Side-chain changes in an antibody Fv against a Mucilaginibacter DUF2199 domain-containing protein

Target sequence: MGAFNILKTEIPCINCNKLFPVEIQFKFGFKRQLKYQLYEKIIRTDGEDKGKGDIGAPNLPAVNVYGIAENAVCPYCSFFNPEEFDIRVEYDVLKKVNVMKDYQRYLSGNEGNYYEI

Starting Fv: VH: EVQLQESGPSLVKPSQTLSLTCSVTGDSVSKGTWSWIRKFPGNKLEYMGYILQDGKIVYHPSLKSRISITRDTSKNQYYLQLNSVTTEDTATYYCARIQRNYWGQGTSVTVSS VL: DIVLTQSPATLSVTPGDSVSLSCRASQSVITQLHWYQQKSHESPRLLIKYASLRASGIPSRFSGSGSGTDFTLSINSVETEDFGMYFCQQLVSAPLTFGGGTKLEIK

Computed backbone of the complex, before any changes:
């Protein structure tokens, strides 16, 4: 799966409460395995093909983007944390990450990659 | 597409070692957590153990003295050894990446003299 | 070990009935509980993850609820393909454990 971006962040382990690093894969914006931190703006294509290969229209007011971690086992207590996330993106800025609570909203379109709030 | 396939003997004698291989295609055994599960006659499931992404291994305590799980990332395989088997080890054995819902088809192993 | 107790052991129903299957944990598993279906001669099939999140491709007649120690899998209007074994599984602490299963069978 080479056509995704990566959000590098920390999440608290639901068992021991220690923050640990995760890499969350998502498909939104220009998808070339770009690496992001929270509060960064999603990169979009420019020029004559503006937006053509990109996922999602630019600068949507608020969306949840589907995210999946390759591994979310706590390195401190070996607890299996959830691997699926809602990534909140507002005006193309990565705002926050929450454990996914409603997968069904992603089934309504956009190939399961995001939904508008 | 990810595929997992168990291979090994279908019949093992008591006191011998059961050795199984899980061959994985479409995913890397160096990423995520890879498990061995067995289903006994009577439809009871047991999580035998797993190997974590960093190579750390966790075993079911009841099996800890006689189980070994290893992997070979160059072959994209991981393995189960169960020593000193008895007829109570007769089961269908599955390899799996549980959190992604990838399962092998299962291999039936009978322990009988 | 966290023991998961499933009840009833067997549930006999007619297609079209609605049913609930129970899974009770010996200590809190928060919401770290999955539900699986297993039909004869097949590998387990994930139905519900994290207590209430329906897995991809699972019909809407399946739903899950609960947190802590008490969990329920509900099937609205059972269909003939739904008969088989149902297992819960906790992902909180090693060893990871399964419930003893509930057999859903035709009446």
């Amino acid at each position: 799966m080479g056509a995704f971006n990566i959000l590098k962040t920390e999440i608290p382990c639901i068992n021991c409460n220690k923050l640990f690093p995760v890499e969350i894969q998502f498909k939104f914006g220009f998808k070339r395995q770009l690496k992001y931190q929270l509060y960064e703006k999603i990169i979009r294509t420019d020029g004559e093909d503006k937006g053509k290969g990109d996922i999602g229209a630019p600068n949507l007011p608020a969306v949840n983007v589907y995210g999946i971690a390759e591994n979310a086992v706590c390195p401190y207590c070996s607890f299996f944390n959830p691997e699926e996330f809602d990534i909140r993106v507002e005006y193309d800025v990565l705002k926050k990450v929450n454990v996914m609570k409603d997968y069904q909203r992603y089934l309504s379109g956009n190939e399961g990659n995001y939904y508008e709030i | 597409e990810v595929q997992l396939q168990e291979s090994g003997p279908s019949l093992v004698k008591p006191s011998q070692t059961l050795s199984l291989t899980c061959s994985v295609t479409g995913d890397s055994v160096s990423k995520g957590t890879w498990s061995w599960i067995r289903k006994f006659p009577g439809n009871k499931l047991e999580y035998m153990g797993y190997i974590l992404q960093d190579g750390k291994i966790v075993y079911h305590p009841s099996l800890k003295s006689r189980i070994s799980i290893t992997r070979d990332t160059s072959k994209n395989q991981y393995y189960l050894q169960l020593n000193s088997v008895t007829t109570e080890d007769t089961a269908t054995y599955y390899c799996a990446r549980i959190q992604r819902n990838y399962w092998g088809q299962g291999t039936s192993v009978t322990v009988s003299s | 070990d966290i023991v998961l107790t499933q009840s009833p052991a067997t549930l006999s129903v007619t297609p079209g009935d609605s049913v609930s299957l129970s899974c009770r944990a010996s200590q809190s598993v928060i919401t770290q509980l999955h539900w699986y279906q297993q039909k004869s001669h097949e590998s387990p099939r994930l139905l519900i993850k994290y207590a209430s999140l329906r897995a991809s491709g699972i019909p809407s007649r399946f739903s899950g609820s609960g947190s802590g120690t008490d969990f329920t899998l509900s099937i609205n209007s059972v269909e003939t393909e739904d008969f088989g074994m149902y297992f819960c599984q906790q992902l909180v602490s090693a060893p990871l454990t399964f419930g003893g299963g509930t057999k859903l069978e035709i009446k």

The site on this DUF2199 protein consisted mostly of loops, including the target stretches Ala69 to Pro75 and Ser78 to Glu83. Target Ile68 and Glu84 lay in strands and Tyr103 in a helix, and the surface mixed acidic side chains with exposed rings. Binder residues are labelled VH or VL, and numbering is sequential along each chain.

All structures and binding effects here were computed predictions, with no experimental measurements behind them. Each variant was compared with the parent, the best design up to that point.

1. VH Q53E, VL V92Y and VL A94R together sent computed binding far down. In the parent, VH Gln53 rested against target Asn71 and VL Val92 against target Phe79, while VL Ala94 had no consistent partner. The variant could not be placed reliably, so its contacts were unknown and no single change could be blamed.

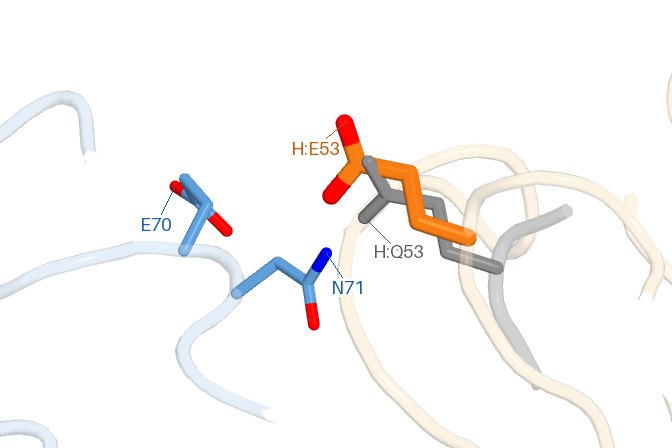
VH Q53E near target Glu70 and Asn71, with the old side chain gray, the new one orange and target residues blue, as in all close-ups. Each close-up shows one of several predicted models, with close polar atoms joined by dashes; the discussion ignores those that don't recur across predictions.

2. With VH R97D, VH Q99V and VL Q32L, computed binding fell sharply. VH Arg97 had formed a salt bridge and a backbone hydrogen bond with target Glu70, VH Gln99 had touched target Phe80 and Glu83, and VL Gln32 had hydrogen-bonded to the target Phe80 backbone. No dependable model emerged, but reversing a charge beside an acid while removing polar groups plausibly contributed.

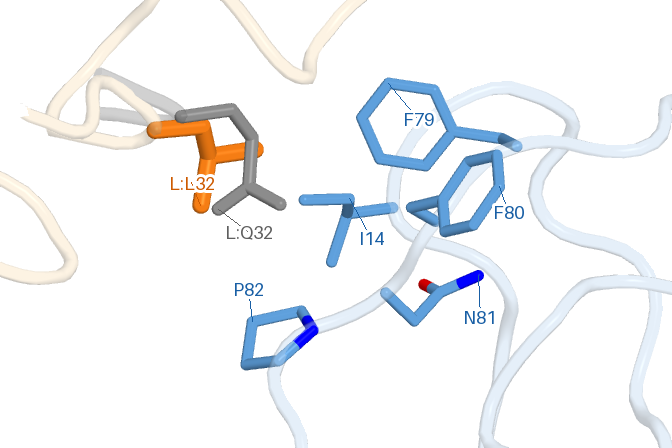
VL Q32L with target Ile14, Phe79, Phe80, Asn81 and Pro82.

3. VH R100V lowered computed binding. This CDR-H3 arginine had lain against target Ile68, hydrogen-bonded to the Ala69 backbone and formed salt bridges with Glu70 and Glu83. Valine only grazed Glu83, and a new contact between VH Ile98 and target Phe80 did not compensate. This acidic patch apparently favored a long, positive side chain.

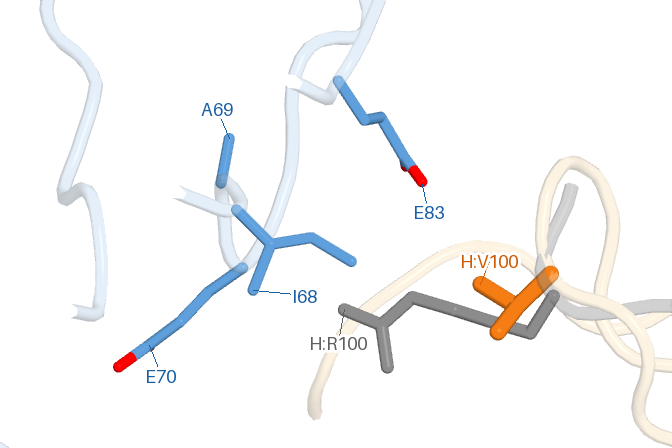
VH R100V with target Ile68, Ala69, Glu70 and Glu83.

4. Computed binding went up with VL L91M, and this variant became the parent. Both side chains at this CDR-L3 position sat against target Phe80, while VL Gln32 lost its contact with target Ile14. Flexible, unbranched methionine may have fitted the ring better, though the contacts alone did not explain the gain.

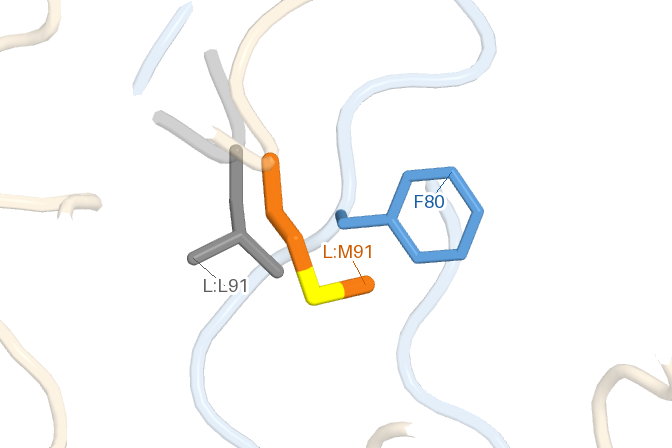
VL L91M beside target Phe80.

5. VH Q99Y brought computed binding down. In CDR-H3, glutamine had touched target Phe80 and Glu83 and hydrogen-bonded to Glu83 and the Asn81 backbone. Tyrosine lay against all three and bonded to the backbones of Phe80 and Asn81, but lost the hydrogen bond to Glu83. That loss, or the ring's bulk, may have outweighed the added contact.

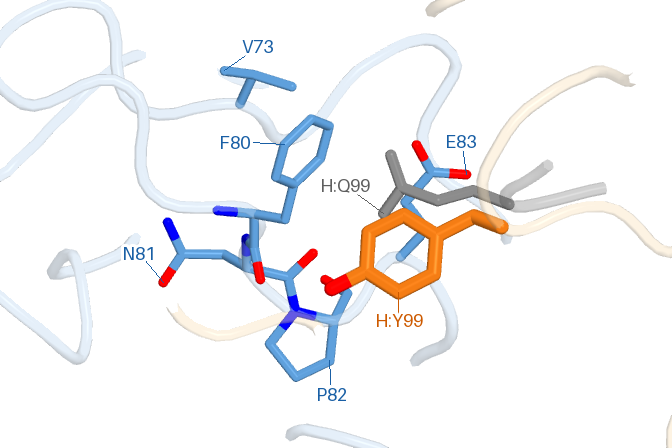
VH Q99Y with target Val73, Phe80, Asn81, Pro82 and Glu83.

6. Combining VH G32D, VL I30P and VL L53A caused a large drop in computed binding. VH Asp32 brushed target Glu70, as glycine had. VL position 30 had no stable contact before or after, and VL Ala53 still reached target Tyr103. These small differences explained little, although an acid near Glu70 or a proline distorting CDR-L1 could have been costly.

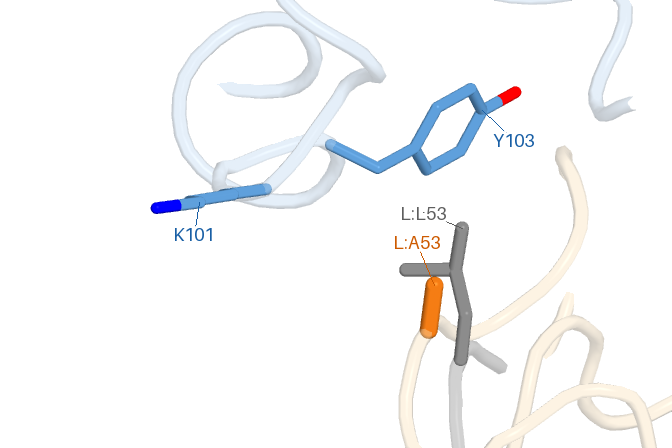
VL L53A with target Lys101 and Tyr103.

7. VL V92F raised computed binding and was carried forward. Valine in CDR-L3 had already met target Phe79, and phenylalanine kept that partner, probably offering it a broader nonpolar face. The similar tyrosine in variant 1 had come with two other changes, so that result did not rule out a ring here.

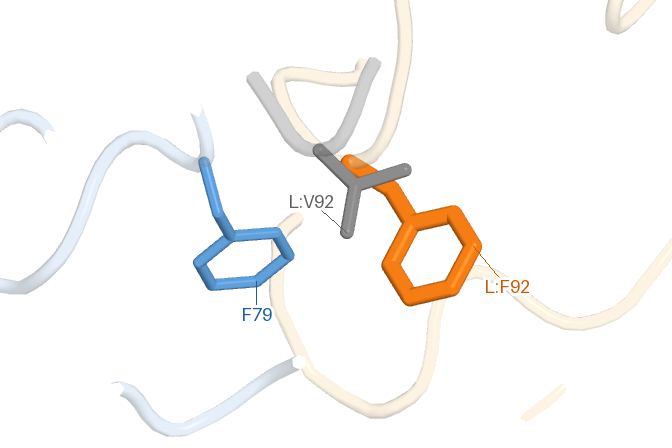
VL V92F beside target Phe79.

8. For VH R100L, VL I30W and VL K49Q, computed binding went down steeply. VH Arg100 had paired with target Glu83, and framework VL Lys49 with target Glu84 while also hydrogen-bonding to Tyr103. VL Ile30 had only skimmed target Ile14 and Phe79. The variant's placement was uncertain, but removing both positive charges was a likely cause, consistent with variant 3.

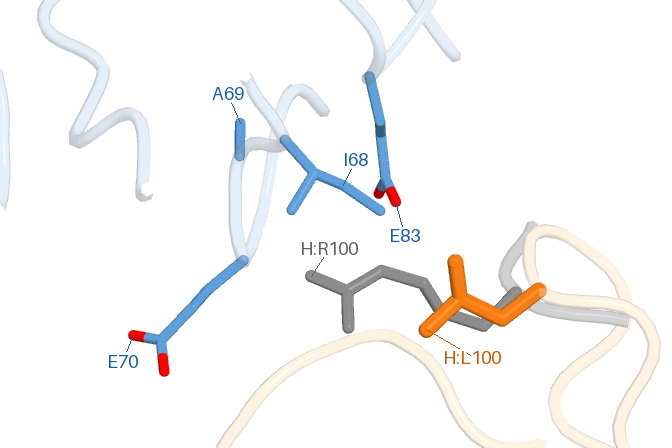
VH R100L with target Ile68, Ala69, Glu70 and Glu83, the variant overlaid on the parent's pose.

9. VH G32N reduced computed binding. Like glycine, asparagine at this CDR-H1 position hardly reached target Glu70 and Asn71, but other contacts shifted. VH Lys31 lost target Glu70 and VH Leu52 lost target Val73, despite gains such as a salt bridge from VL Lys49 to target Glu83. Glycine may have allowed a loop shape that neither asparagine nor the earlier aspartate suited.

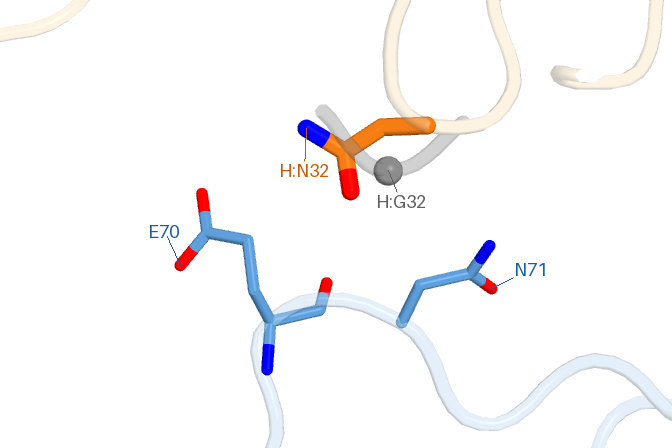
VH G32N near target Glu70 and Asn71.

10. Computed binding dropped a long way with VL Y50G. The CDR-L2 tyrosine had lain against target Pro82, whereas glycine made no lasting contact. VL Lys49 also lost its hydrogen bond to target Tyr103, and VH Lys31 and VH Leu52 lost contacts with target Glu70 and Phe80, respectively. Aromatic rings pack well on proline, and this pairing may have steadied the wider interface.

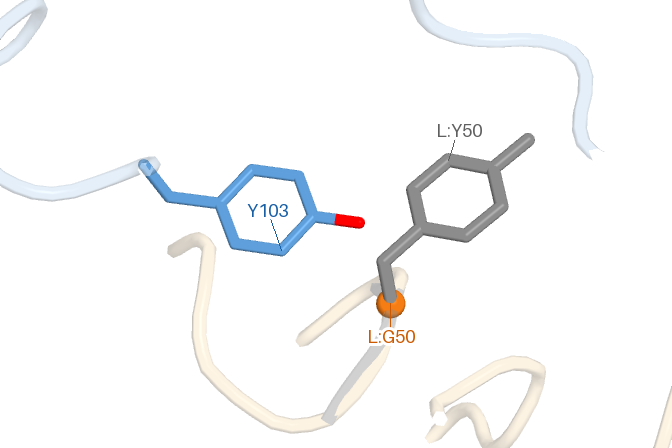
VL Y50G with target Tyr103, the parent overlaid on the variant's pose.

11. VH L52A, VH R97K and VL Y50D together drove computed binding far down. VH Leu52 had covered target Val73 and Phe80, VH Arg97 had bonded to the target Glu70 backbone, and VL Tyr50 had met target Pro82. The new arrangement was unreliable. Losing the tyrosine might have sufficed, given variant 10, so lysine at VH position 97 could not be judged.

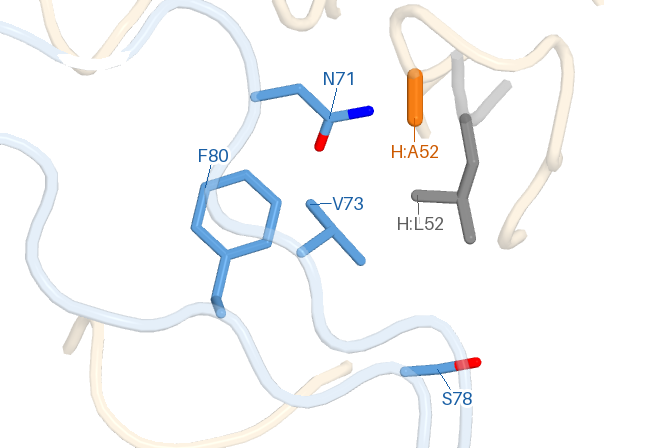
VH L52A with target Asn71, Val73, Ser78 and Phe80.

12. VL Y50P also took computed binding down heavily. It removed the aromatic ring from target Pro82, and no trustworthy complex was predicted. Proline may additionally have strained CDR-L2, but the missing tyrosine was what this variant shared with the glycine and aspartate versions.

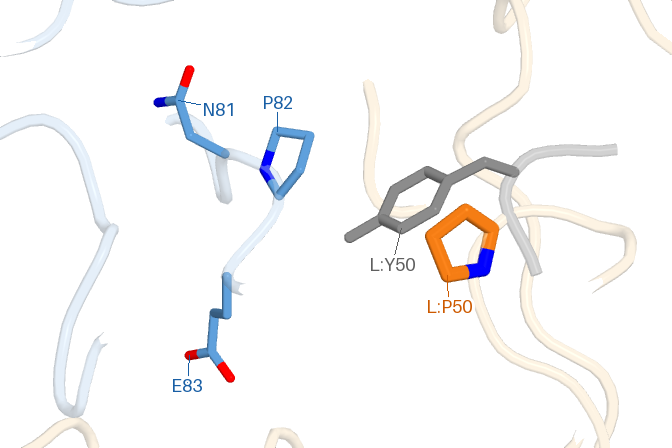
VL Y50P with target Asn81, Pro82 and Glu83.

13. With VH L52F, VH K56R and VH I98M, computed binding rose, and all three entered the parent. In CDR-H2, VH Phe52 kept leucine's contacts with target Val73 and Phe80 and added Ser78, while VH Arg56 preserved lysine's hydrogen bond to Ser78. VH Met98 reached target Phe80, which isoleucine had not consistently done, although VL Leu96 lost that ring. Fuller nonpolar packing probably helped, but the credit could not be divided.

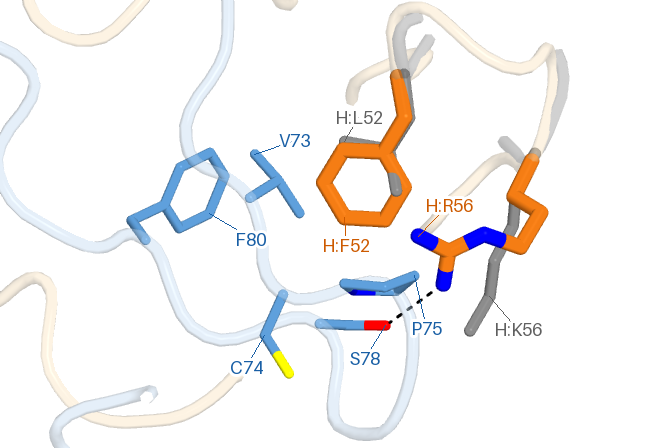
VH L52F and K56R with target Val73, Cys74, Pro75, Ser78 and Phe80.

14. VL K49R left computed binding about level, so lysine stayed. Arginine kept the salt bridge to target Glu84 but lost lysine's packing and hydrogen bond with Tyr103, and VL Leu53 lost that ring too. The positive charge therefore seemed more important than these Tyr103 contacts.

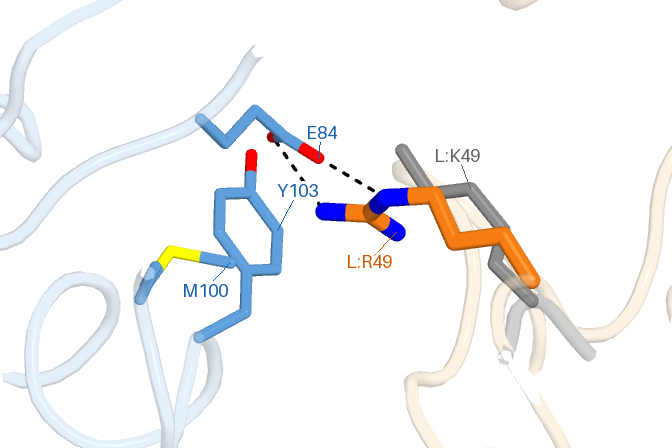
VL K49R with target Glu84, Met100 and Tyr103.

15. Computed binding was essentially unchanged by VL S56N, which was not kept. Serine and asparagine alike made only glancing contact with target Tyr103, suggesting that this CDR-L2 position was too peripheral for a small polar swap to matter.

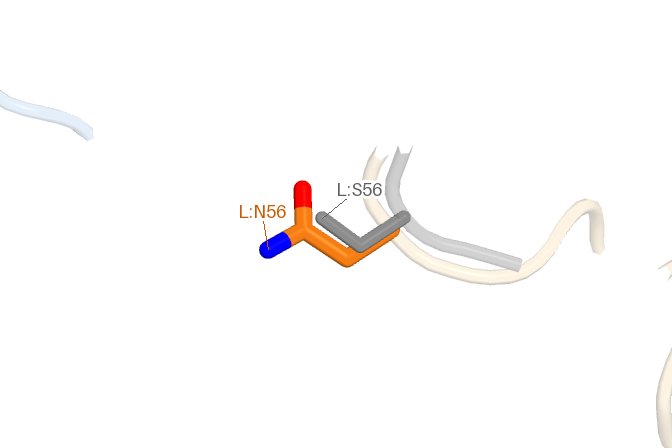
VL S56N, with no target residue close enough to be drawn.

16. VH F52A pushed computed binding far down. Phenylalanine had spanned target Val73, Ser78 and Phe80, and alanine held none of them. VH Met98 lost target Phe80 and VH Gln99 lost its bond to the target Asn81 backbone, although VL Leu96 regained Phe80. Bulk at VH position 52 appeared important, but this did not show that L52F alone had produced the earlier gain.

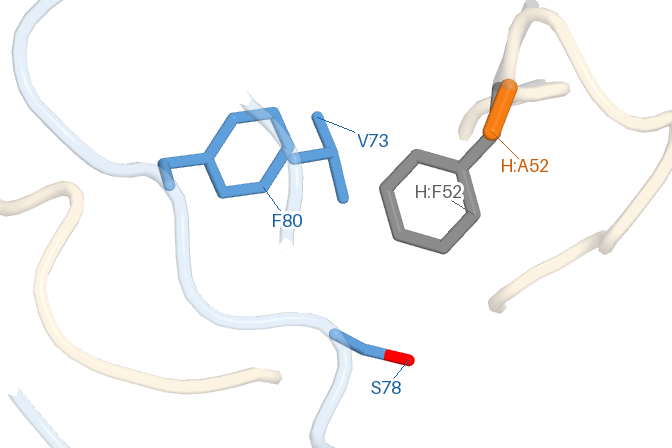
VH F52A with target Val73, Ser78 and Phe80.

The best design was variant 13, carrying VH L52F, K56R and I98M with VL L91M and V92F. Its computed binding was far above that of the starting Fv, and its interface was predicted with confidence.

Final Fv: VH: EVQLQESGPSLVKPSQTLSLTCSVTGDSVSKGTWSWIRKFPGNKLEYMGYIFQDGRIVYHPSLKSRISITRDTSKNQYYLQLNSVTTEDTATYYCARMQRNYWGQGTSVTVSS VL: DIVLTQSPATLSVTPGDSVSLSCRASQSVITQLHWYQQKSHESPRLLIKYASLRASGIPSRFSGSGSGTDFTLSINSVETEDFGMYFCQQMFSAPLTFGGGTKLEIK

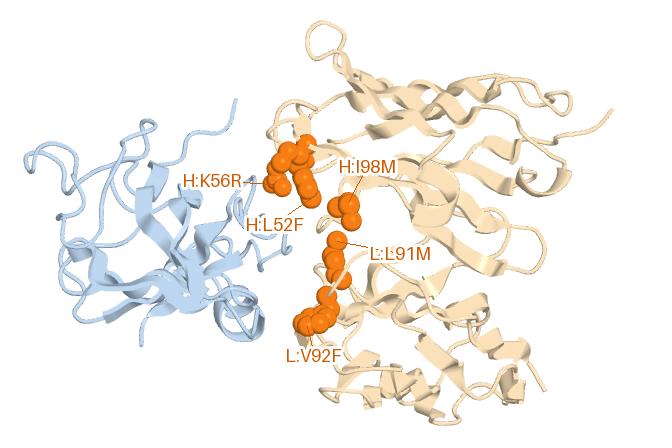
The final complex, with the target pale blue, the binder pale orange and side chains that differ from the start as orange spheres.

The predictions favored close nonpolar packing around target Phe79 and Phe80. That meant a large hydrophobic side chain at VH position 52, methionine at VL position 91 and phenylalanine at VL position 92, with VH Met98 also contacting Phe80 in the best design. Beside this patch, target Pro82 was best served by VL Tyr50.

For the target's acids, the predictions favored long, positive side chains, most clearly VH Arg100 at Glu83. Lysine or arginine at VL position 49 suited Glu84, and VH Arg97 paired with Glu70, though it was never changed alone. Glutamine was preferred to tyrosine at VH position 99, and glycine to asparagine at VH position 32. The changes to avoid, on these predictions, were stripping the bulk from VH position 52, removing the ring at VL position 50, crowding VH position 32 and taking positive charge away from the target's glutamates.